Scientist: The target is 1969_t:CDS:1 from Ambispora: MSHLRPNIQKRPFTENEKRAIISMYLRYGPSWTLIASNLPGRSALMVKNFWYNMDERVRIRVKMSIARLI

The starting antibody Fv, numbered sequentially along each chain, is: VH: QVQLQESGPGLVKPSQTLSLTCTVSGYSISNRYVWNWIRQHPGKGLEWIGYILDEERISYNPSLKSRVTISRDTSKNQFSLKLSSVTAADTAVYYCARERFYDRYWGQGTLVTVSS VL: DVVMTQSPLSLPVTLGQPASISCRSSQSLIDIVGNNRLEWFQQRPGQSPRLLIYGGSNRASGVPDRFSGSGSGTDFTLKISRVEAEDVGVYYCYQSLLSPSTFGQGTKLEIK

Predicted starting complex, target first:
């Protein structure tokens, strides 16, 4: 007899996905919907949560890089 | 299916303002993509003019910054280019383009000739 | 401004033979996570440019696998393994890491 299975839990970002999110943030800023649109199977909320859950030192370094590019 | 179409006068007199509109169909411009203007001079290469992401994030080529304005009208699903004080050196094919991180989609281009 | 220098500017090639185009930037195009912000475009006669390669080495959707990109930092190469008639056109490298975004001069590929 089959049972109703629970919803599939989201999977962790791969290292390639993490680097892509940072590269896209450098170009687009906090445009989570745009960033997620380039990542199959990822939502804007998942991308936003990744950004805010990463090491604060990395976020600071990324934001300082944006200031030089603009 | 996304389509971009440039429109505006094909002939502009020196010292006037060149004004072009890019009409976007198949996708809402209010979603936050990077909307570019690029031009191609006769017999020369391509030159990036600038982009708009939204009203707070607009970037211009410093070589044109004093003369260029890029804007959008989300109610008409359009973004626009104005280039003031034109000379013959501004004669070019003007392209609008939608930028995604892994993809670029260009309009077909429109020739603008600056001549007396 | 980042200067993008292409070589050669004119490239006559025999059908079925390989082609190679070089692009050098005056500054490194590697971002803080190691991704190259270098793209290659193809412009066929009478058409708008079309993206071939992004990130220095990744083929865009719908681009044949005879096109490949390589290189990193300041030196990049576009290769066509076997040139076909539809490959005639002008090829541009482009950087979007540093403002203003800049193009190379273009390489005109012709069948000889």
């Amino acid at each position: 007899m089959s049972h109703l299975r629970p919803n599939i839990q989201k999977r962790p970002f791969t290292e390639n996905e993490k680097r892509a999110i940072i590269s896209m943030y450098l170009r687009y800023g906090p445009s989570w919907t745009l960033i997620a649109s380039n990542l199959p199977g990822r939502s804007a909320l998942m991308v936003k949560n990744f950004w805010y859950n990463m090491d604060e030192r990395v976020r600071i370094r990324v934001k300082m890089s944006i200031a030089r590019l603009i | 299916q996304v389509q971009l179409q440039e429109s505006g006068p094909g002939l502009v007199k020196p010292s006037q303002t060149l004004s072009l509109t890019c009409t976007v169909s198949g996708y809402s411009i209010s979603n936050r993509y990077v909307w570019n203007w690029i031009r191609q001079h006769p017999g020369k290469g391509l030159e990036w003019i600038g982009y708009i992401l939204d009203e707070e994030r607009i970037s211009y080529n410093p070589s044109l910054k004093s003369r260029v304005t890029i804007s959008r009208d989300t109610s008409k699903n359009q973004f626009s280019l104005k280039l003031s004080s034109v000379t013959a050196a501004d004669t070019a094919v003007y392209y609008c383009a939608r930028e995604r991180f892994y993809d670029r989609y260009w309009g077909q281009g429109t020739l603008v000739t600056v001549s007396s | 401004d980042v200067v993008m220098t292409q070589s050669p500017l004119s490239l006559p090639v025999t059908l079925g033979q390989p082609a190679s185009i070089s692009c050098r930037s005056s500054q490194s195009l590697i971002d803080i996570v190691g991704n190259n912000r270098l793209e290659w475009f193809q412009q066929r006669p009478g058409q708008s440019p079309r993206l071939l390669i992004y990130g220095g080495s990744n083929r865009a959707s719908g681009v044949p696998d005879r096109f490949s990109g390589s290189g990193s930092g300041t030196d990049f190469t576009l290769k066509i393994s076997r040139v076909e008639a539809e490959d005639v056109g002008v090829y541009y490298c482009y950087q979007s890491l540093l403002s203003p975004s800049t193009f190379g001069q273009g390489t005109k590929l012709e069948i000889k």

Colleague: Every structure and binding effect here is a computer prediction, not a measurement.

Scientist: The first step combines heavy Y51V, R100L and F101Y with light I32F. Heavy Tyr51 grazes target Arg27, heavy Arg100 hydrogen-bonds to target Ser37's backbone, and heavy Phe101 rests against target Ser23, Met24 and Tyr28. Light Ile32 meets target Ile22, Leu26, Val62 and Ser65. What happens?

Colleague: Predicted binding is greatly reduced. Heavy Val51 reaches target Ile70, but heavy Leu100 loses the hydrogen bond, heavy Tyr101 leaves target Tyr28, and light Phe32 meets only target Arg61 and Val62. Packing against target Leu69 also disappears. These losses probably add up.

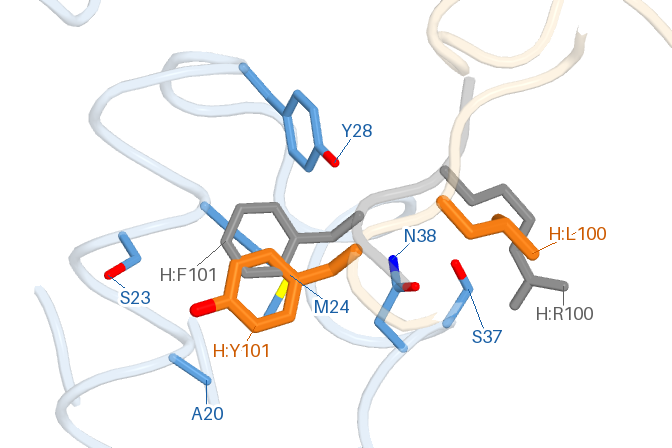
Heavy F101Y and R100L near target Tyr28 and Ser37, with old side chains gray, new ones orange and target residues blue. Only one of the repeated predictions is pictured each time, with dashes for its possible hydrogen bonds; only those that persist from model to model count as bonds in the text.

Scientist: What about heavy E99Q with light D31S? Heavy Glu99 forms a salt bridge with target Arg27, while light Asp31 hydrogen-bonds to target Ser23 and touches Leu26.

Colleague: That scores far below the working design, with no reliable placement on the target. Losing the charge opposite Arg27 is a plausible cause, though either mutation could be responsible.

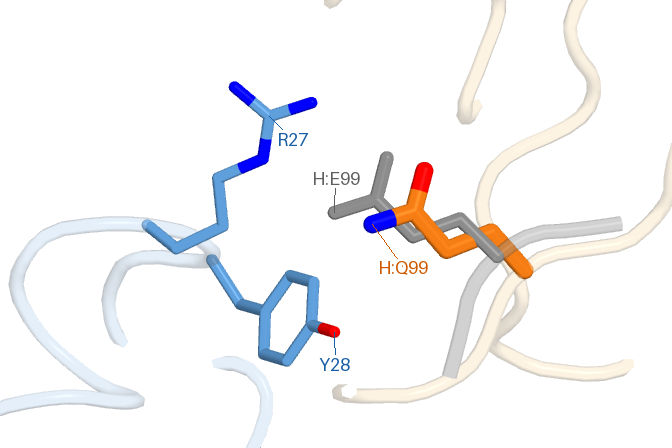
Heavy E99Q overlaid on the earlier pose, beside target Arg27 and Tyr28.

Scientist: Next come heavy Y33E, Y51S and Y102Q, whose tyrosines contact target Leu34, Arg27 (faintly) and Asn38, respectively. With them, light V33P replaces a valine against target Arg19 and Ile22.

Colleague: The set is predicted to diminish binding sharply. Heavy Glu33 and light Pro33 keep those neighbours, but heavy Gln102 only brushes target Asn38, and heavy Phe101 stops packing against target Tyr28. Shedding so much aromatic surface may be costly.

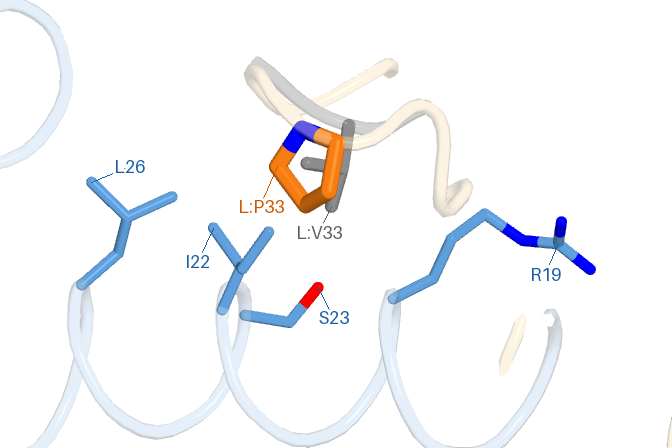
Light V33P beside target Arg19, Ile22 and Ser23.

Scientist: And heavy Y33E with light V33L, at those same contacts with target Leu34, Arg19 and Ile22?

Colleague: Predicted binding is again much reduced, and no dependable complex emerges. Glutamate may suit the greasy Leu34 poorly, but it is never tried alone.

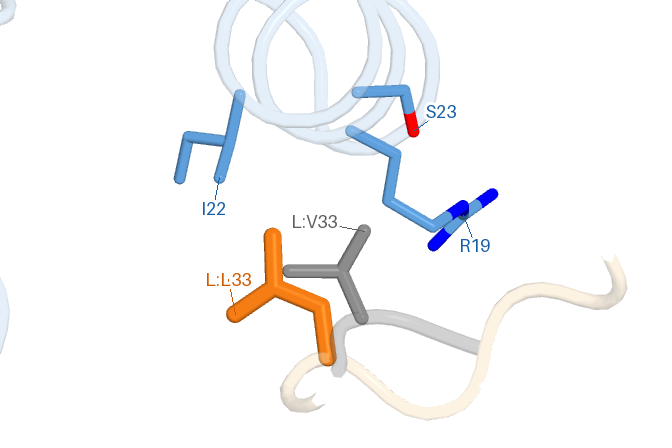
Light V33L beside target Arg19, Ile22 and Ser23.

Scientist: Heavy Arg32 just skims target Ser31 and Leu34. What does R32Q do?

Colleague: Predicted binding is essentially unchanged, so it is not kept. The glutamine settles against target Ser31 and Thr33, while light Leu97 loses target Leu69, perhaps an even trade.

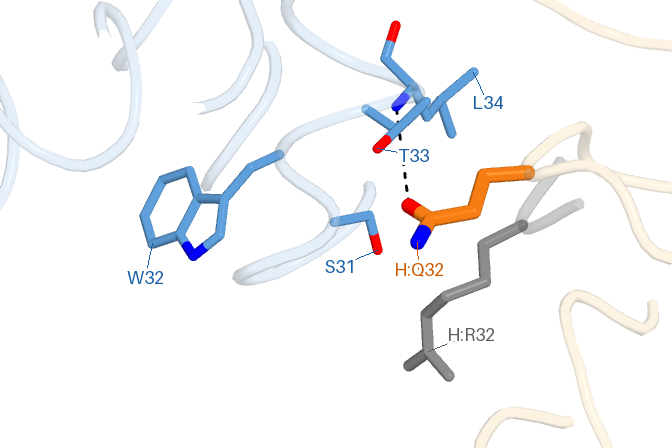
Heavy R32Q near target Ser31, Thr33 and Leu34.

Scientist: How about heavy N36T and Y102A? The asparagine grazes target Arg27, and the tyrosine lies against target Asn38.

Colleague: The pair scores far below the working design, and its placement is uncertain. Removing the ring may cost packing or support for the heavy CDR3 loop.

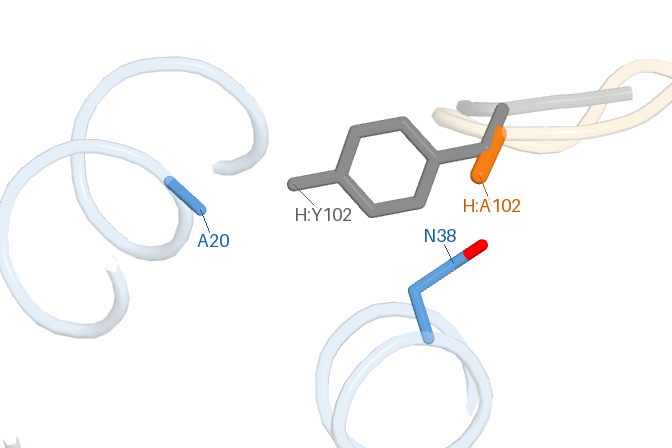
Heavy Y102A near target Ala20 and Asn38.

Scientist: Heavy Val34, in CDR1, sits against target Tyr28. What comes of V34W?

Colleague: This alone is predicted to diminish binding severely. There is no trustworthy structure to inspect, but tryptophan is probably too bulky for the space.

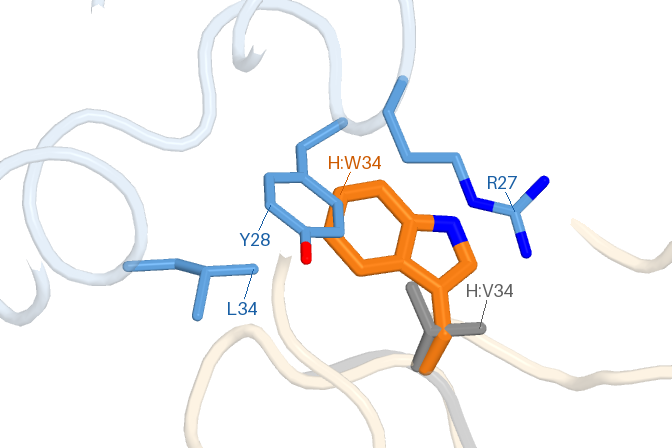
Heavy V34W overlaid on the earlier pose, near target Arg27, Tyr28 and Leu34.

Scientist: Take light R37Q and L98V. The arginine lies close to target Arg27, and the leucine touches target Leu69.

Colleague: Predicted binding is improved, and both mutations enter the working design. Light Gln37 and Ser96 hydrogen-bond to target Arg27, and light Glu39 forms a salt bridge with it. Light Val98 has no stable contact. The likely benefit is replacing repulsion between positive charges with polar partners, although neither mutation is isolated.

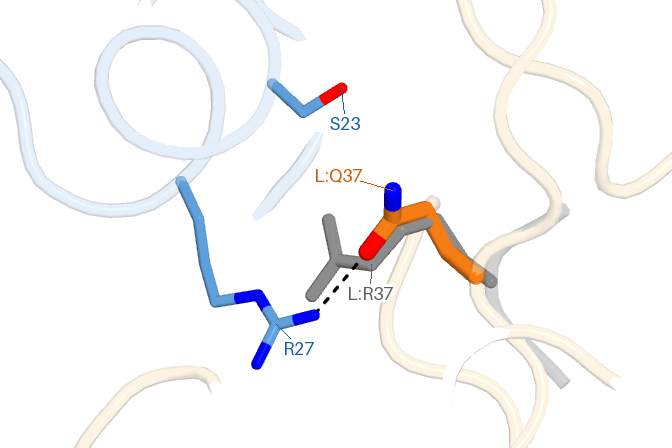
Light R37Q beside target Ser23 and Arg27.

Scientist: Now heavy Y51W, L53M and S59Y, with light V33D. Heavy Tyr51 brushes target Arg27, heavy Leu53 brushes target Ser31 and Leu34, and heavy Ser59 has no regular partner. Light Val33 rests on target Arg19 and Ile22.

Colleague: This scores far below the working design, without a convincing bound arrangement. Larger rings may crowd the site, and aspartate may be unwelcome beside the nonpolar Ile22.

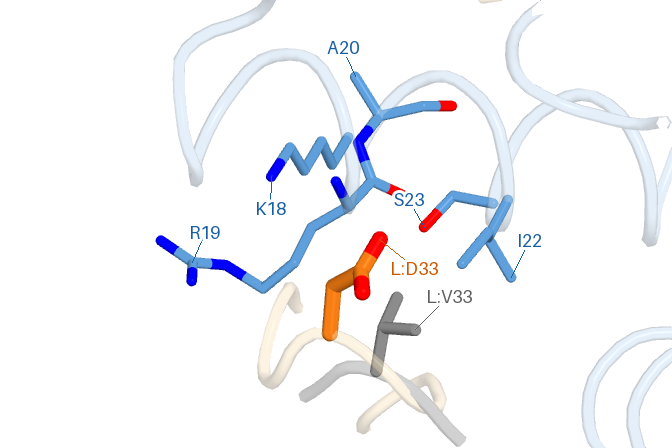
Light V33D overlaid on the earlier pose, near target Arg19 and Ile22.

Scientist: What of heavy L53F and F101D with light D31S and Y94N? Heavy Leu53 skims target Ser31 and Leu34, and heavy Phe101 covers target Ser23, Met24, Arg27 and Tyr28. Light Asp31 hydrogen-bonds to target Ser23, while light Tyr94 makes no lasting contact.

Colleague: Predicted binding is heavily reduced, and the binder finds no clear position. Putting a charge where a ring covers the target helix seems the likeliest cause, but the other mutations may contribute.

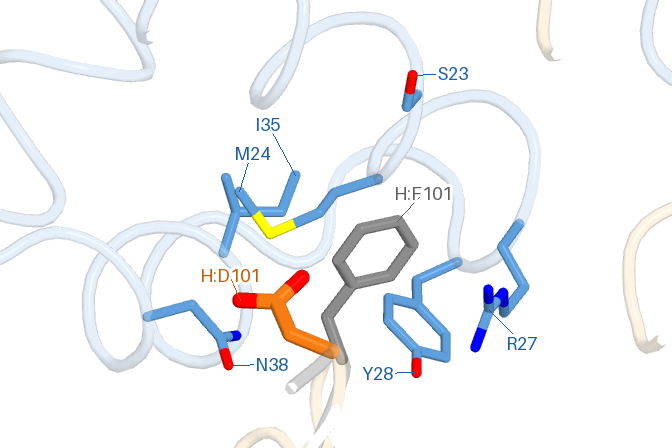
Heavy F101D overlaid on the earlier pose, near target Ser23, Met24, Arg27 and Tyr28.

Scientist: In the working design, heavy Arg32 now leans on target Thr33. How does R32K fare?

Colleague: It is predicted to boost binding and is carried forward. Lysine keeps that contact, heavy Asn31 joins it, and light Ser99 gains a backbone hydrogen bond with target Leu69. A slimmer positive side chain may let the loops settle, though the local contacts do not fully explain the gain.

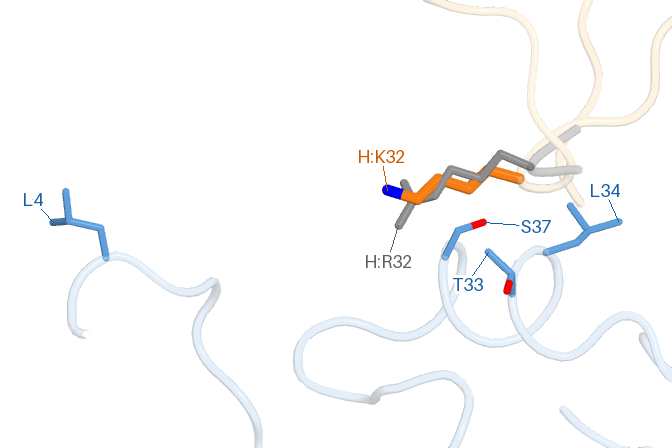
Heavy R32K near target Thr33, Leu34 and Ser37.

Scientist: Another step joins heavy V34A and L53I with light Q27V and P100I. Heavy Val34 touches target Tyr28, heavy Leu53 grazes target Ser31 and Leu34, and neither light residue has a consistent contact.

Colleague: It scores above the working design and replaces it. Heavy Ala34 still meets target Tyr28, heavy Ile53 fits against target Tyr28 and Leu34, and light Ile100 reaches target Ile70. Light Val27 remains unengaged. Heavy Tyr51 gains a hydrogen bond to target Arg27's backbone, although heavy Phe101 gives up some packing. Better hydrophobic fit probably helps, with no single mutation earning the credit.

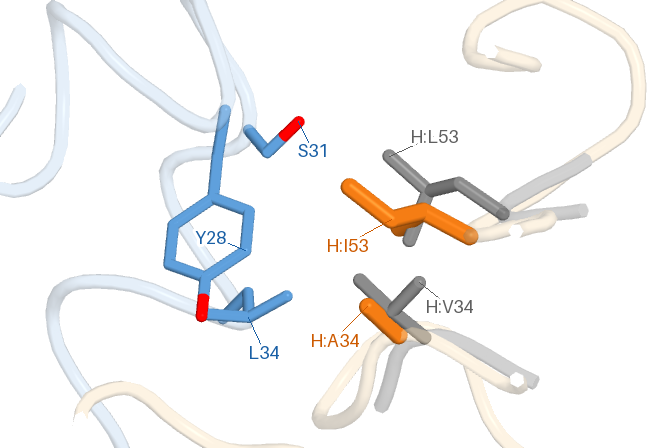
Heavy L53I and V34A near target Tyr28, Ser31 and Leu34.

Scientist: And heavy N31T? The asparagine touches target Thr33, and its backbone hydrogen-bonds to that of target Leu34.

Colleague: It scores about level, so asparagine stays. Threonine loses the Thr33 packing, as does heavy Lys32, but keeps the backbone bond, which may matter more.

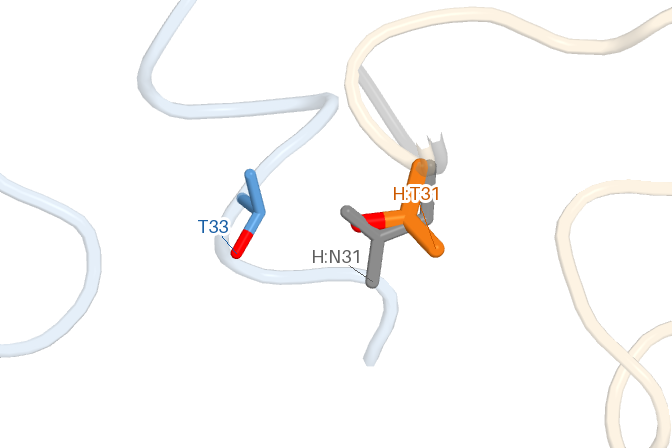
Heavy N31T beside target Thr33.

Scientist: Consider heavy N31D, I53L and F101E with light N35D. Heavy Asn31 meets target Thr33 and Leu34, heavy Ile53 meets target Tyr28 and Leu34, and heavy Phe101 covers target Ser23, Met24 and Asn38. Light Asn35 hydrogen-bonds to target Ser23.

Colleague: Together they are predicted to diminish binding greatly, leaving no credible complex. The new acids would face largely uncharged surface, probably shedding water with little compensation.

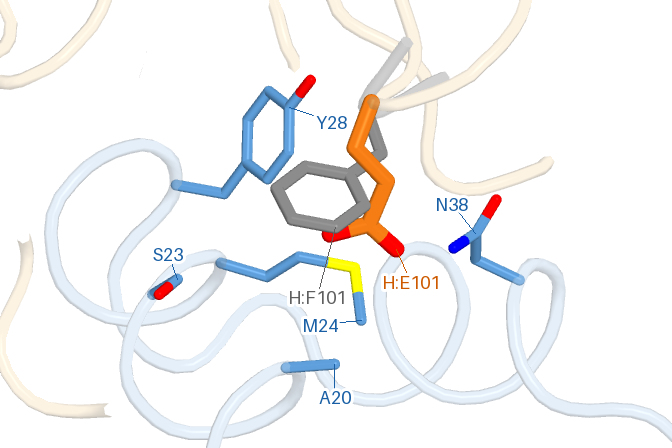
Heavy F101E overlaid on the earlier pose, near target Ser23, Met24 and Asn38.

Scientist: Heavy Arg100 lies along target Ser37 and Asn38, hydrogen-bonding to the serine's backbone. What about R100Q?

Colleague: Predicted binding is about unchanged, and arginine stays. Glutamine also bonds to Ser37 and touches Asn38, suggesting that hydrogen bonding matters more here than charge.

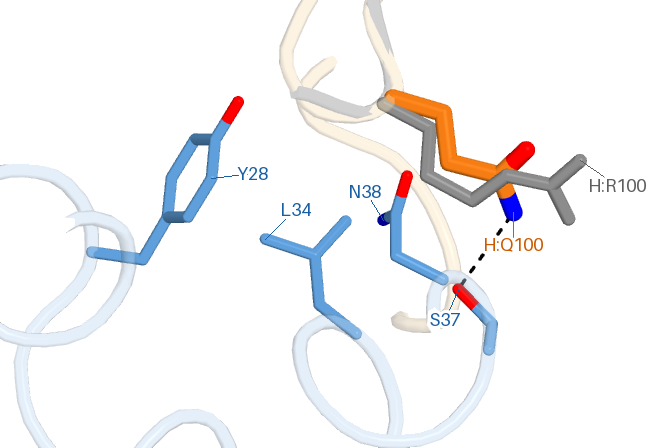
Heavy R100Q near target Ser37 and Asn38.

Scientist: Which design comes out best overall?

Colleague: The one carrying heavy R32K, V34A and L53I with light Q27V, R37Q, L98V and P100I. It scores far above the start, with a confidently predicted interface: VH: QVQLQESGPGLVKPSQTLSLTCTVSGYSISNKYAWNWIRQHPGKGLEWIGYIIDEERISYNPSLKSRVTISRDTSKNQFSLKLSSVTAADTAVYYCARERFYDRYWGQGTLVTVSS VL: DVVMTQSPLSLPVTLGQPASISCRSSVSLIDIVGNNQLEWFQQRPGQSPRLLIYGGSNRASGVPDRFSGSGSGTDFTLKISRVEAEDVGVYYCYQSLVSISTFGQGTKLEIK

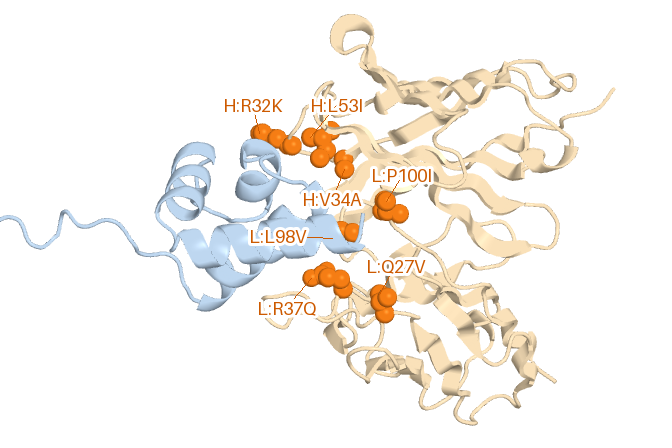
The final complex, with the target pale blue, the binder pale orange and side chains that differ from the start as orange spheres.

Scientist: So what does this target want from a binder?

Colleague: The predictions favor acidic and hydrogen-bonding partners around target Arg27, supplied in the final design by heavy Glu99 and Tyr51 and light Tyr94 and Ser101. Neutral glutamine appears preferable to arginine at light 37, although heavy Arg104 is tolerated near Arg27.

They also favor compact hydrophobic side chains: heavy Ala34 and Ile53 against target Tyr28, light Val33 against target Ile22, and light Leu97, Val98 and Ile100 around target Leu69 and Ile70. Heavy Phe101 covers target Ser23 and Met24, while light Asp31 and Asn35 hydrogen-bond to that serine. Lysine is favored at heavy 32, and either arginine or glutamine serves at heavy 100.

The clearest thing to avoid is tryptophan's bulk at heavy 34. Acids at hydrophobic contacts, especially heavy 101, and neutralizing heavy Glu99 also look unfavorable, though that evidence comes only from combined mutations.